Researcher: The target is a MADF domain-containing protein from Rhipicephalinae ticks, possibly just one domain of it: MDVEAFLEEVRLYPFLYDKTLPNYKDKEEKMNRWDLIGVLFGLTGMQAMLKFKNVRDRWMKIVSGVESSTRSGAPGNAGKIKWPLFAIIDNILRRTPHYAEK

The starting binder is a nanobody, numbered sequentially along its chain: QVQLVESGGGLVQVGGSLRLSCVVSGSDIGGALLGWYRQAPGKRREMVADIYSPSLIGYAGSVKGRFTISRDNAKKTSYLQMNNVKPEDTGVYYCRLNGDRDYWGQGTQVTVSS

This is the structural model for those sequences.
Amino acid sequence: MDVEAFLEEVRLYPFLYDKTLPNYKDKEEKMNRWDLIGVLFGLTGMQAMLKFKNVRDRWMKIVSGVESSTRSGAPGNAGKIKWPLFAIIDNILRRTPHYAEK
Amino acid sequence: QVQLVESGGGLVQVGGSLRLSCVVSGSDIGGALLGWYRQAPGKRREMVADIYSPSLIGYAGSVKGRFTISRDNAKKTSYLQMNNVKPEDTGVYYCRLNGDRDYWGQGTQVTVSS
Repeated sequence: MDVEAFLEEVRLYPFLYDKTLPNYKDKEEKMNRWDLIGVLFGLTGMQAMLKFKNVRDRWMKIVSGVESSTRSGAPGNAGKIKWPLFAIIDNILRRTPHYAEK
Repeated sequence: QVQLVESGGGLVQVGGSLRLSCVVSGSDIGGALLGWYRQAPGKRREMVADIYSPSLIGYAGSVKGRFTISRDNAKKTSYLQMNNVKPEDTGVYYCRLNGDRDYWGQGTQVTVSS
């Protein structure tokens, strides 16, 4: 599947990942949205939600310094993140206050 | 060539009703997600409603209970019934067909006046 297109679709629905939005805690509404996204990519709603969780979890490891040594040891352009999805997921999550950890 | 043509926009009084239509040409719609989005001046485009099937429909919280999306696959048409409209419903409404590819209409203006 085209994971870039998947992430661009998830970006349209910030309540799936932004704790500050009113519907973030509405489990039924979130699962319905994951189902709707899932049909576009041949996934169940659960599979779509888990796909996003996996991408987010890797992003969290990179921004915390756990996964990428180039970030911690190579300043400037030499420290560029090599993961192709990073720019997309970073753009989505950087602007979500609660994924920057407490 | 796939084209999406919206119609039904215009001026409507607060509390009134309006029905938008989106006719798709150049593609079958049976397997695609049909949607309506809107954009007010100075705001980002937001989802209003989308429909995959009679049992898989989504609404923005701000329109739930007031707006109804439906589709007629034989006529290749998506409908948005807007009831009890409010000033915040003012904006340009865009039809979306999301299937093999993602297509957008040109938009139709809805203006809610008091």

Where does it sit?

Modeller: On a mostly helical surface. Hydrophobic side chains of the target meet the CDRs: Leu36 lies against the binder's Leu56, Val39 against Tyr52, and Leu40 against Leu33 and Asn98. The binder's Asp50 and Arg96 form salt bridges with target Arg33 and Glu9, respectively, while framework Tyr37 and Met47 meet target Tyr13. All structures and binding changes here are computed predictions, not measurements.

Researcher: What does p.Tyr52Glu/p.Ile57Lys, in CDR2, do?

Modeller: It is predicted to be very harmful. Tyr52 rests on target Val39 and the backbone of Ile57 hydrogen-bonds to target Asn32, but the variant has no reliable placement. A charge beside valine may be costly, though the two edits can't be separated.

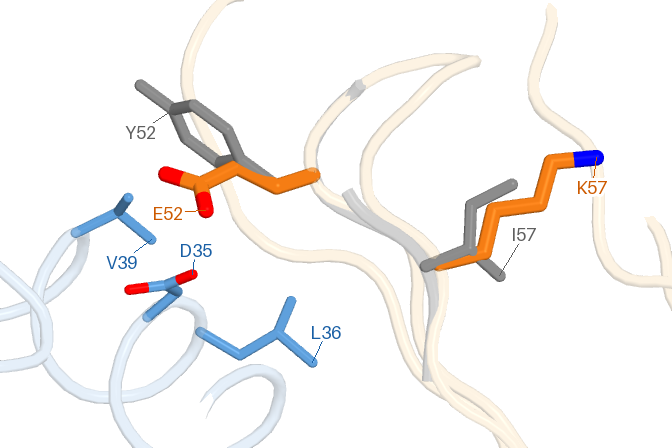
The p.Tyr52Glu/p.Ile57Lys variant laid onto the earlier pose near target Asp35, Leu36 and Val39, with old side chains gray, new ones orange and target residues blue. Here and below, any dashes link polar atoms that lie close in one sampled model; only those that persist from model to model count as bonds in the text.

Researcher: And p.Ser55Asp/p.Leu56Gln, in the same loop?

Modeller: That is far inferior by the score, with no dependable pose. Ser55 has no stable partner, whereas Leu56 lies against target Asp35 and Leu36. Glutamine may weaken that packing, or the new aspartate may be repelled by Asp35.

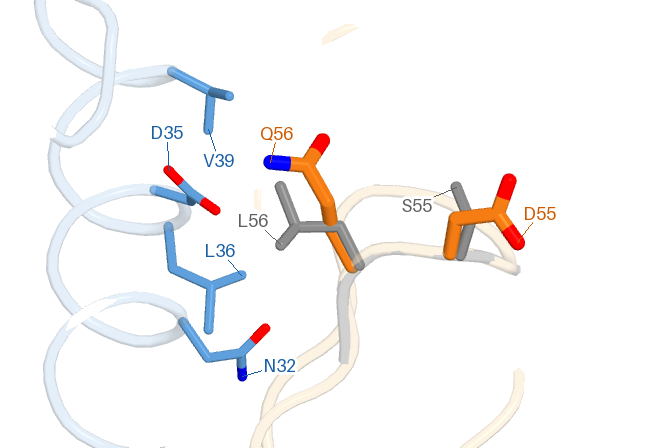
The p.Ser55Asp/p.Leu56Gln variant on the earlier pose, with target Asp35 and Leu36.

Researcher: What about p.Gly58Ser, also in CDR2?

Modeller: It is expected to reduce affinity. Gly58 only grazes target Asn32, Arg33 and Leu36, and with serine the pose becomes uncertain. Those faint contacts don't explain the loss.

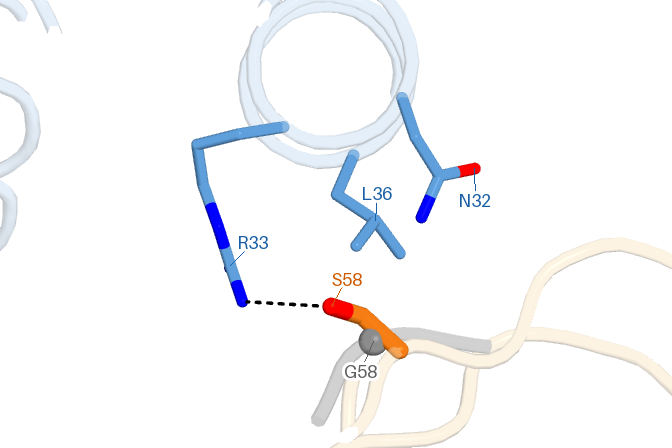
The p.Gly58Ser edit beside target Asn32, Arg33 and Leu36.

Researcher: How does p.Leu33Met/p.Gly58His compare?

Modeller: By the score it is much inferior. It changes both the CDR1 contact with target Leu40 and the glycine near target Arg33. No trustworthy complex emerges, and either edit could be responsible.

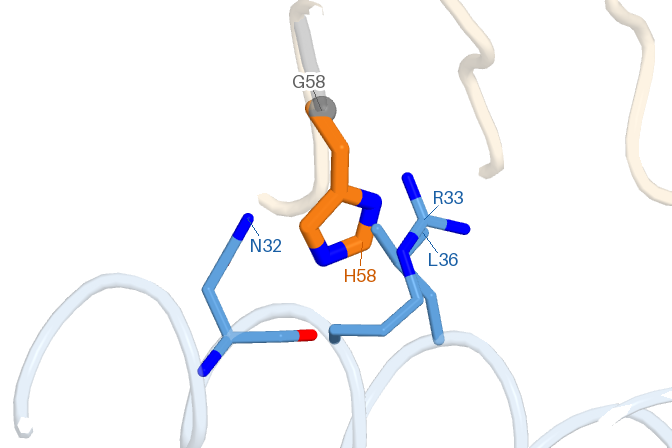
The p.Gly58His edit, with its variant laid onto the earlier pose by target Asn32, Arg33 and Leu36.

Researcher: What comes of p.Tyr52Ile/p.Tyr59Leu, both in CDR2?

Modeller: The pair is predicted to be helpful and becomes the working design. Ile52 reaches target Leu36 as well as Val39, suggesting that a branched aliphatic side chain suits this patch. Leu59 skims target Glu29, as the tyrosine does. Elsewhere, the binder's Arg96 gains a hydrogen bond to target Tyr13, while its Asp102 comes near the like-charged target Glu9. Neither edit can take sole credit.

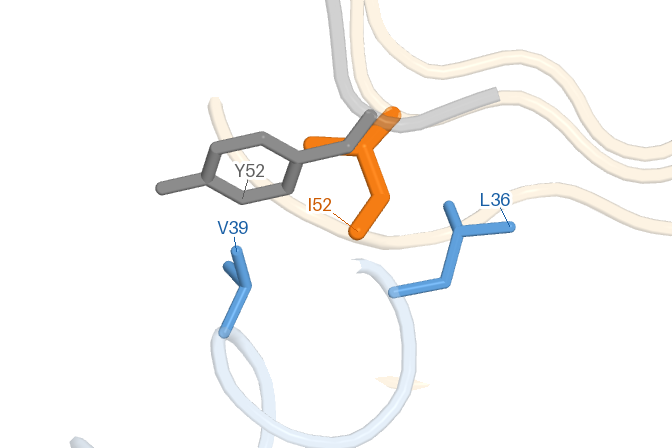
The p.Tyr52Ile edit beside target Leu36 and Val39.

Researcher: What happens with p.Leu33Pro in CDR1?

Modeller: Affinity is expected to be sharply reduced. Leucine contacts target Leu40, and with proline the binder has no convincing position. Proline is shorter and constrains the backbone, so packing or loop shape may suffer.

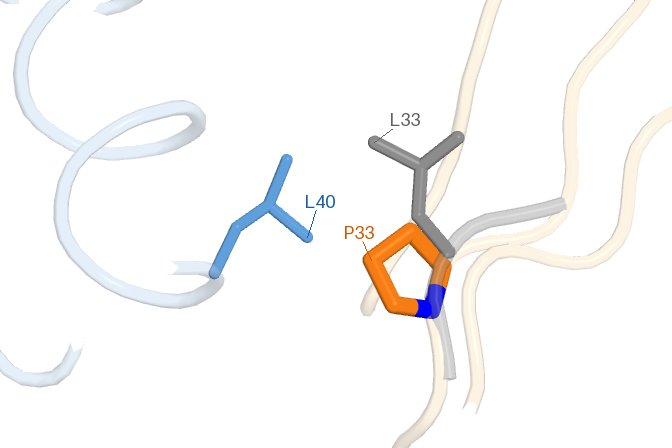
The p.Leu33Pro edit near target Leu40.

Researcher: And p.Ile52Val/p.Ser53Asp?

Modeller: That is predicted to be very harmful, and the pose is unresolved. Valine offers less surface to target Leu36 and Val39, while aspartate adds charge at a CDR2 position without a steady partner. This variant can't tell us which matters.

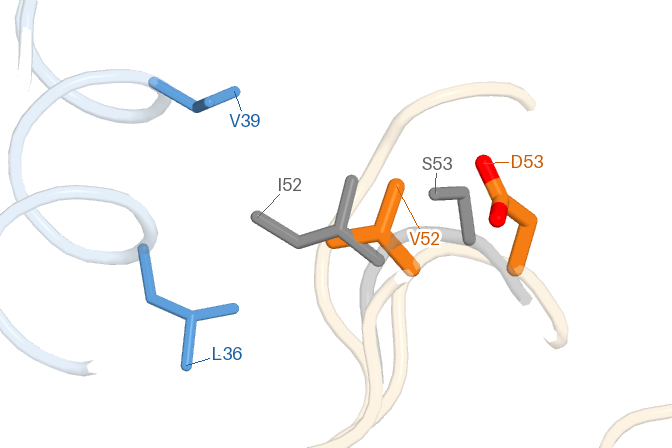
The p.Ile52Val/p.Ser53Asp variant on the earlier pose, with target Leu36 and Val39.

Researcher: How about two aromatics, p.Leu33Phe/p.Arg96Tyr?

Modeller: They are far inferior by the score. In CDR3, Arg96 pairs with target Glu9 and hydrogen-bonds to target Tyr13; tyrosine cannot supply that salt bridge. Phenylalanine may also fit poorly against target Leu40, but no reliable pose is available to show it.

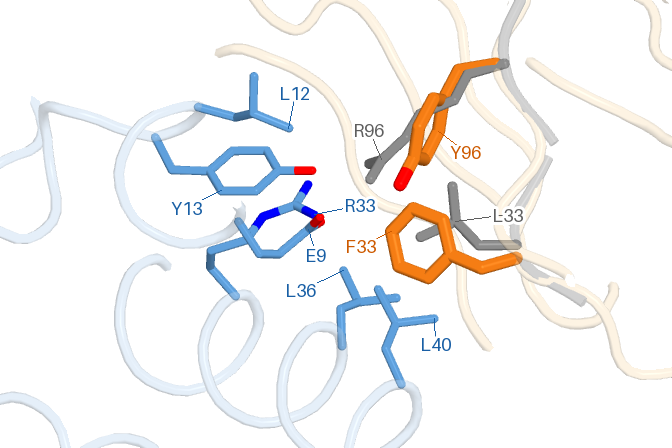
The p.Leu33Phe/p.Arg96Tyr variant on the earlier pose, with target Glu9, Tyr13 and Leu40.

Researcher: What is the prediction for p.Ile57Trp/p.Leu59Lys?

Modeller: It is expected to enhance affinity, and both edits enter the working design. Trp57 keeps the hydrogen bond to target Asn32, which uses the backbone and so needs no particular side chain. Lys59 gives up leucine's faint touch on target Glu29 and finds no steady partner. The contacts leave the gain unexplained.

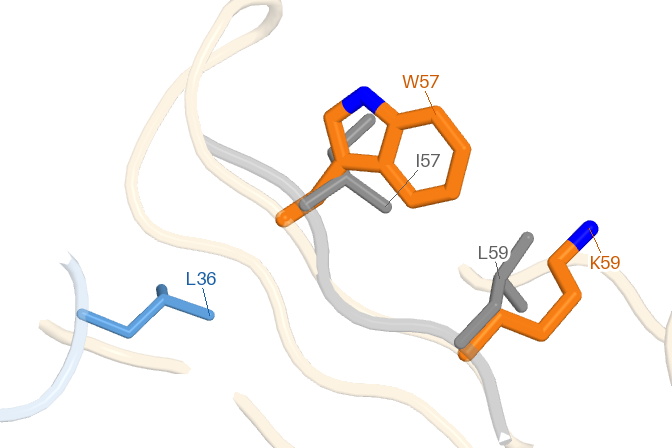
The p.Ile57Trp/p.Leu59Lys edits, with target Leu36.

Researcher: And p.Leu33Glu/p.Arg96Lys?

Modeller: The combination is predicted to be strongly harmful. The binder adopts a different pose, in which Glu33 leaves target Leu40 to form salt bridges with target Lys19 and Arg56 and a hydrogen bond with target Tyr99. Lys96 retains a positive charge but not the bridge to target Glu9. The new polar contacts apparently don't repay what is lost.

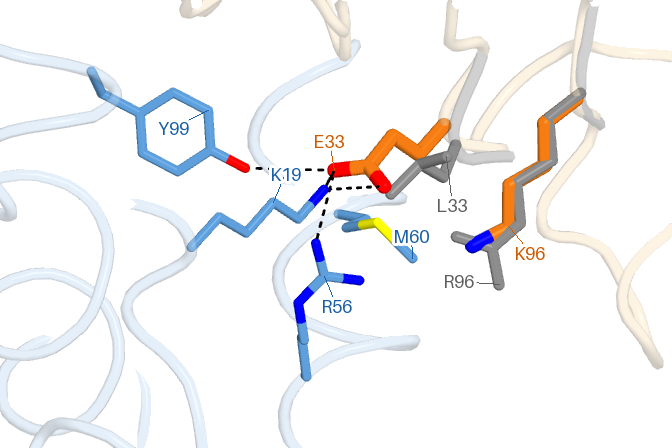
The p.Leu33Glu/p.Arg96Lys edits, with the old binder laid onto the new pose near target Lys19, Arg56 and Tyr99.

Researcher: What does p.Asn98Ala do in CDR3?

Modeller: It is predicted to be harmless, with no real gain, so the working design keeps asparagine. Alanine still contacts target Leu40, which suggests the amide contributes little.

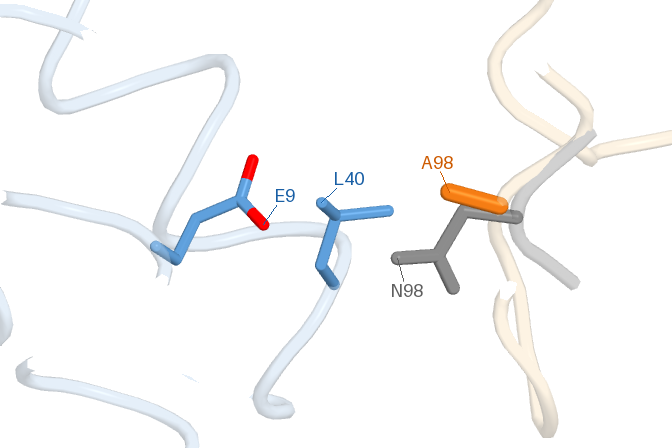
The p.Asn98Ala edit with target Glu9 and Leu40.

Researcher: How does p.Leu56Pro/p.Trp57Tyr fare?

Modeller: It is expected to reduce affinity greatly, and no firm pose results. Leu56 covers target Leu36, right next to the backbone bond from Trp57 to target Asn32. Proline might distort both, though the tyrosine could also contribute.

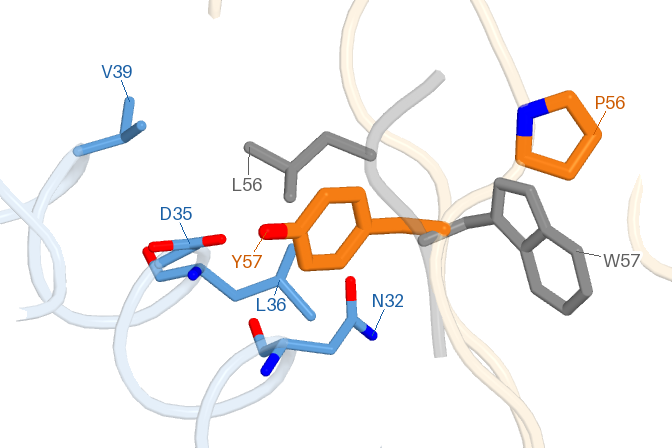
The p.Leu56Pro/p.Trp57Tyr variant on the earlier pose, with target Asn32 and Leu36.

Researcher: And p.Leu56Met/p.Gly58Thr?

Modeller: The score marks it as far inferior. Met56 extends from target Leu36 to Val39, and Thr58 hydrogen-bonds to target Arg33 and presses against Leu36. However, Trp57 loses its backbone bond to target Asn32. The added contacts may come at the price of shifting the loop.

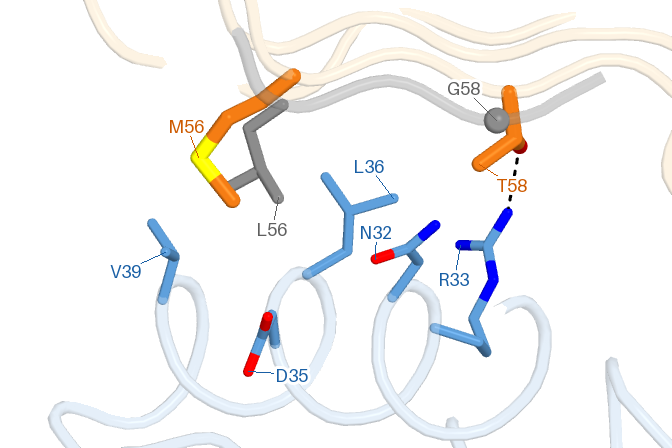
The p.Leu56Met/p.Gly58Thr edits among target Asn32, Arg33, Leu36 and Val39.

Researcher: What about p.Leu33Val/p.Trp57Met?

Modeller: A large reduction in affinity is expected. Yet Val33 still meets target Leu40, Met57 keeps the backbone bond to target Asn32, and the binder's Asp102 no longer sits close to target Glu9. Both side chains shrink, which may matter, but the contacts don't account for the drop.

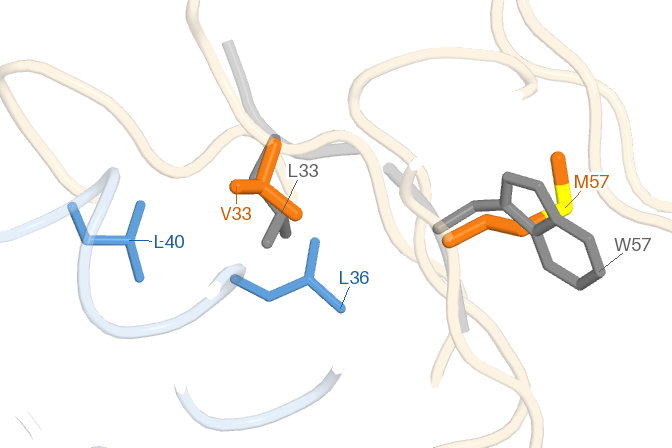
The p.Leu33Val/p.Trp57Met edits with target Leu36 and Leu40.

Researcher: What does p.Arg96Thr do alone?

Modeller: It is predicted to be severely harmful. Short, neutral threonine cannot form arginine's salt bridge with target Glu9, and the binder's placement becomes doubtful. Together with the tyrosine and lysine variants, this suggests that both charge and reach matter.

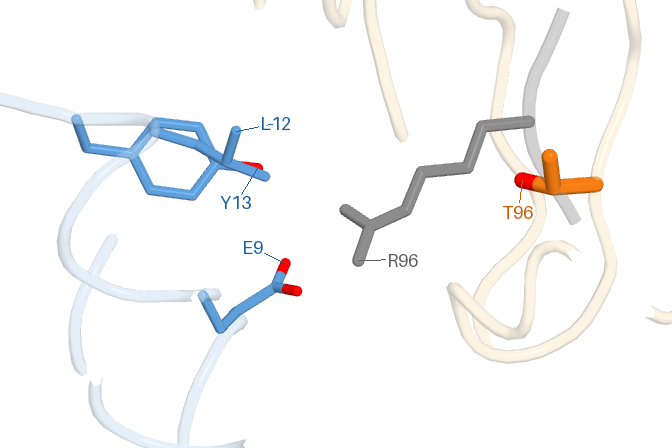
The p.Arg96Thr edit near target Glu9, Leu12 and Tyr13.

Researcher: And p.Gly58His alone?

Modeller: It is superior by the score and joins the working design. Where glycine scarcely meets the target, histidine lies against target Phe15, Glu29 and Arg33 and hydrogen-bonds to the latter two. Its ring can both pack and donate or accept hydrogen bonds, which probably suits this mixed surface. The earlier histidine variant also carries Met33 and lacks the edits at 52, 57 and 59, so either difference could explain the contrast.

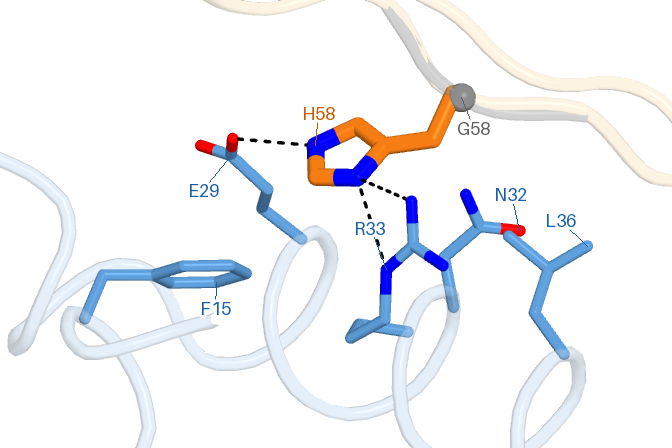
The p.Gly58His edit among target Phe15, Glu29 and Arg33.

Researcher: What about p.Ser53Asp by itself?

Modeller: It is expected to reduce affinity steeply, leaving no credible pose. Ser53 has no lasting target contact, so the cause is unclear; loop shape or added negative charge are possibilities. The earlier loss with Val52 therefore need not be the valine's doing.

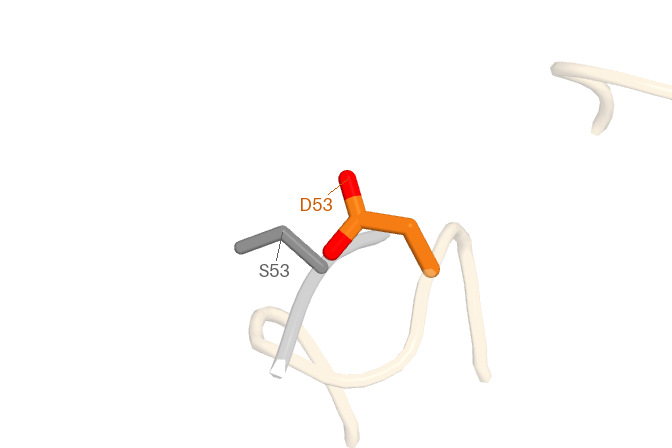
The p.Ser53Asp edit, with no target residue close enough to draw.

Researcher: How does p.Leu56Phe compare?

Modeller: It is predicted to be very harmful. Leucine sits against target Leu36, whereas the phenylalanine variant can't be placed with confidence. Hydrophobicity alone seems insufficient, and leucine's shape may be what fits.

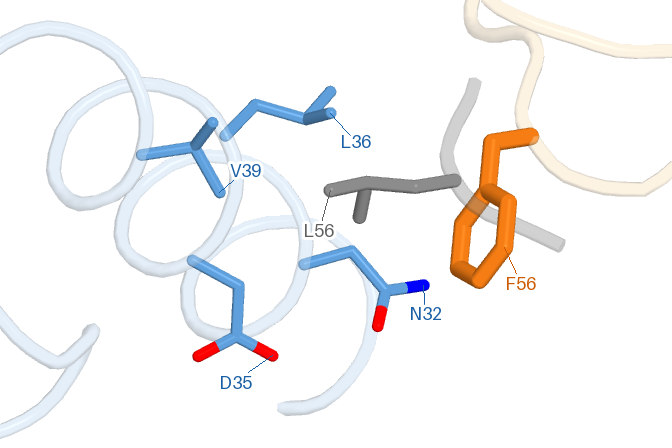
The p.Leu56Phe edit near target Asp35, Leu36 and Val39.

Researcher: And p.Asp28Thr/p.Arg101Gly, in CDR1 and CDR3?

Modeller: The pair is predicted to be harmless but no improvement, and is not carried forward. Neither position engages the target steadily, before or after.

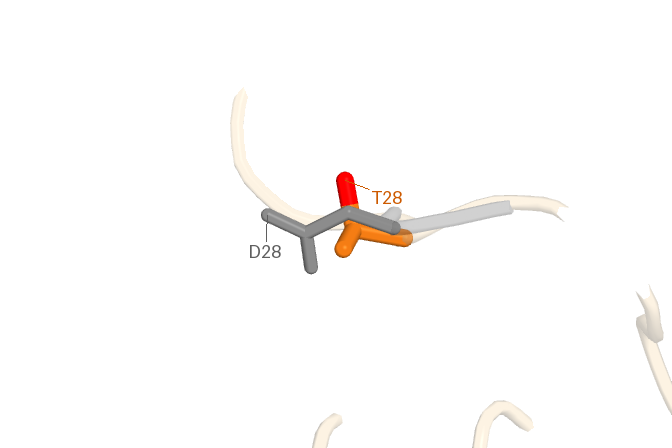
The p.Asp28Thr edit, with no target residue close enough to draw.

Researcher: Which design is best overall?

Modeller: The one carrying p.Tyr52Ile/p.Ile57Trp/p.Gly58His/p.Tyr59Lys, all in CDR2. It is far superior to the start by the score, though its predicted interface is only moderately confident. Its sequence is: QVQLVESGGGLVQVGGSLRLSCVVSGSDIGGALLGWYRQAPGKRREMVADIISPSLWHKAGSVKGRFTISRDNAKKTSYLQMNNVKPEDTGVYYCRLNGDRDYWGQGTQVTVSS

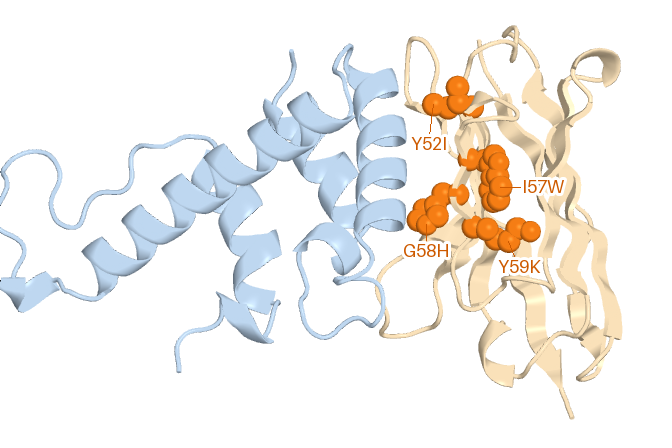
The whole final complex, target pale blue and binder pale orange, with side chains that differ from the start as orange spheres.

Researcher: So what does this target want from a binder?

Modeller: The predictions favor aliphatic side chains over the target's Leu36, Val39 and Leu40, supplied by the binder's Leu33, Ile52 and Leu56. They also favor Arg96 opposite target Glu9, and histidine at 58 to pack and hydrogen-bond around target Phe15, Glu29 and Arg33. The backbone at 57 should stay within reach of target Asn32, while Trp57 and Lys59 are supported only as a pair, as is Ile52 with an edit at 59.

The binder's Asp50 bridge to target Arg33 and its framework contacts with target Leu12, Tyr13 and Pro14 complete the interface, though no variant tests them. Position 98 tolerates alanine, and 28 and 101 tolerate their joint change.

The predictions argue against aspartate at 53, serine at 58, and replacing Leu33, Leu56 or Arg96, although many of those replacements come with a second edit. They also disfavor extra contacts that come with a displaced binder or a lost backbone bond to target Asn32.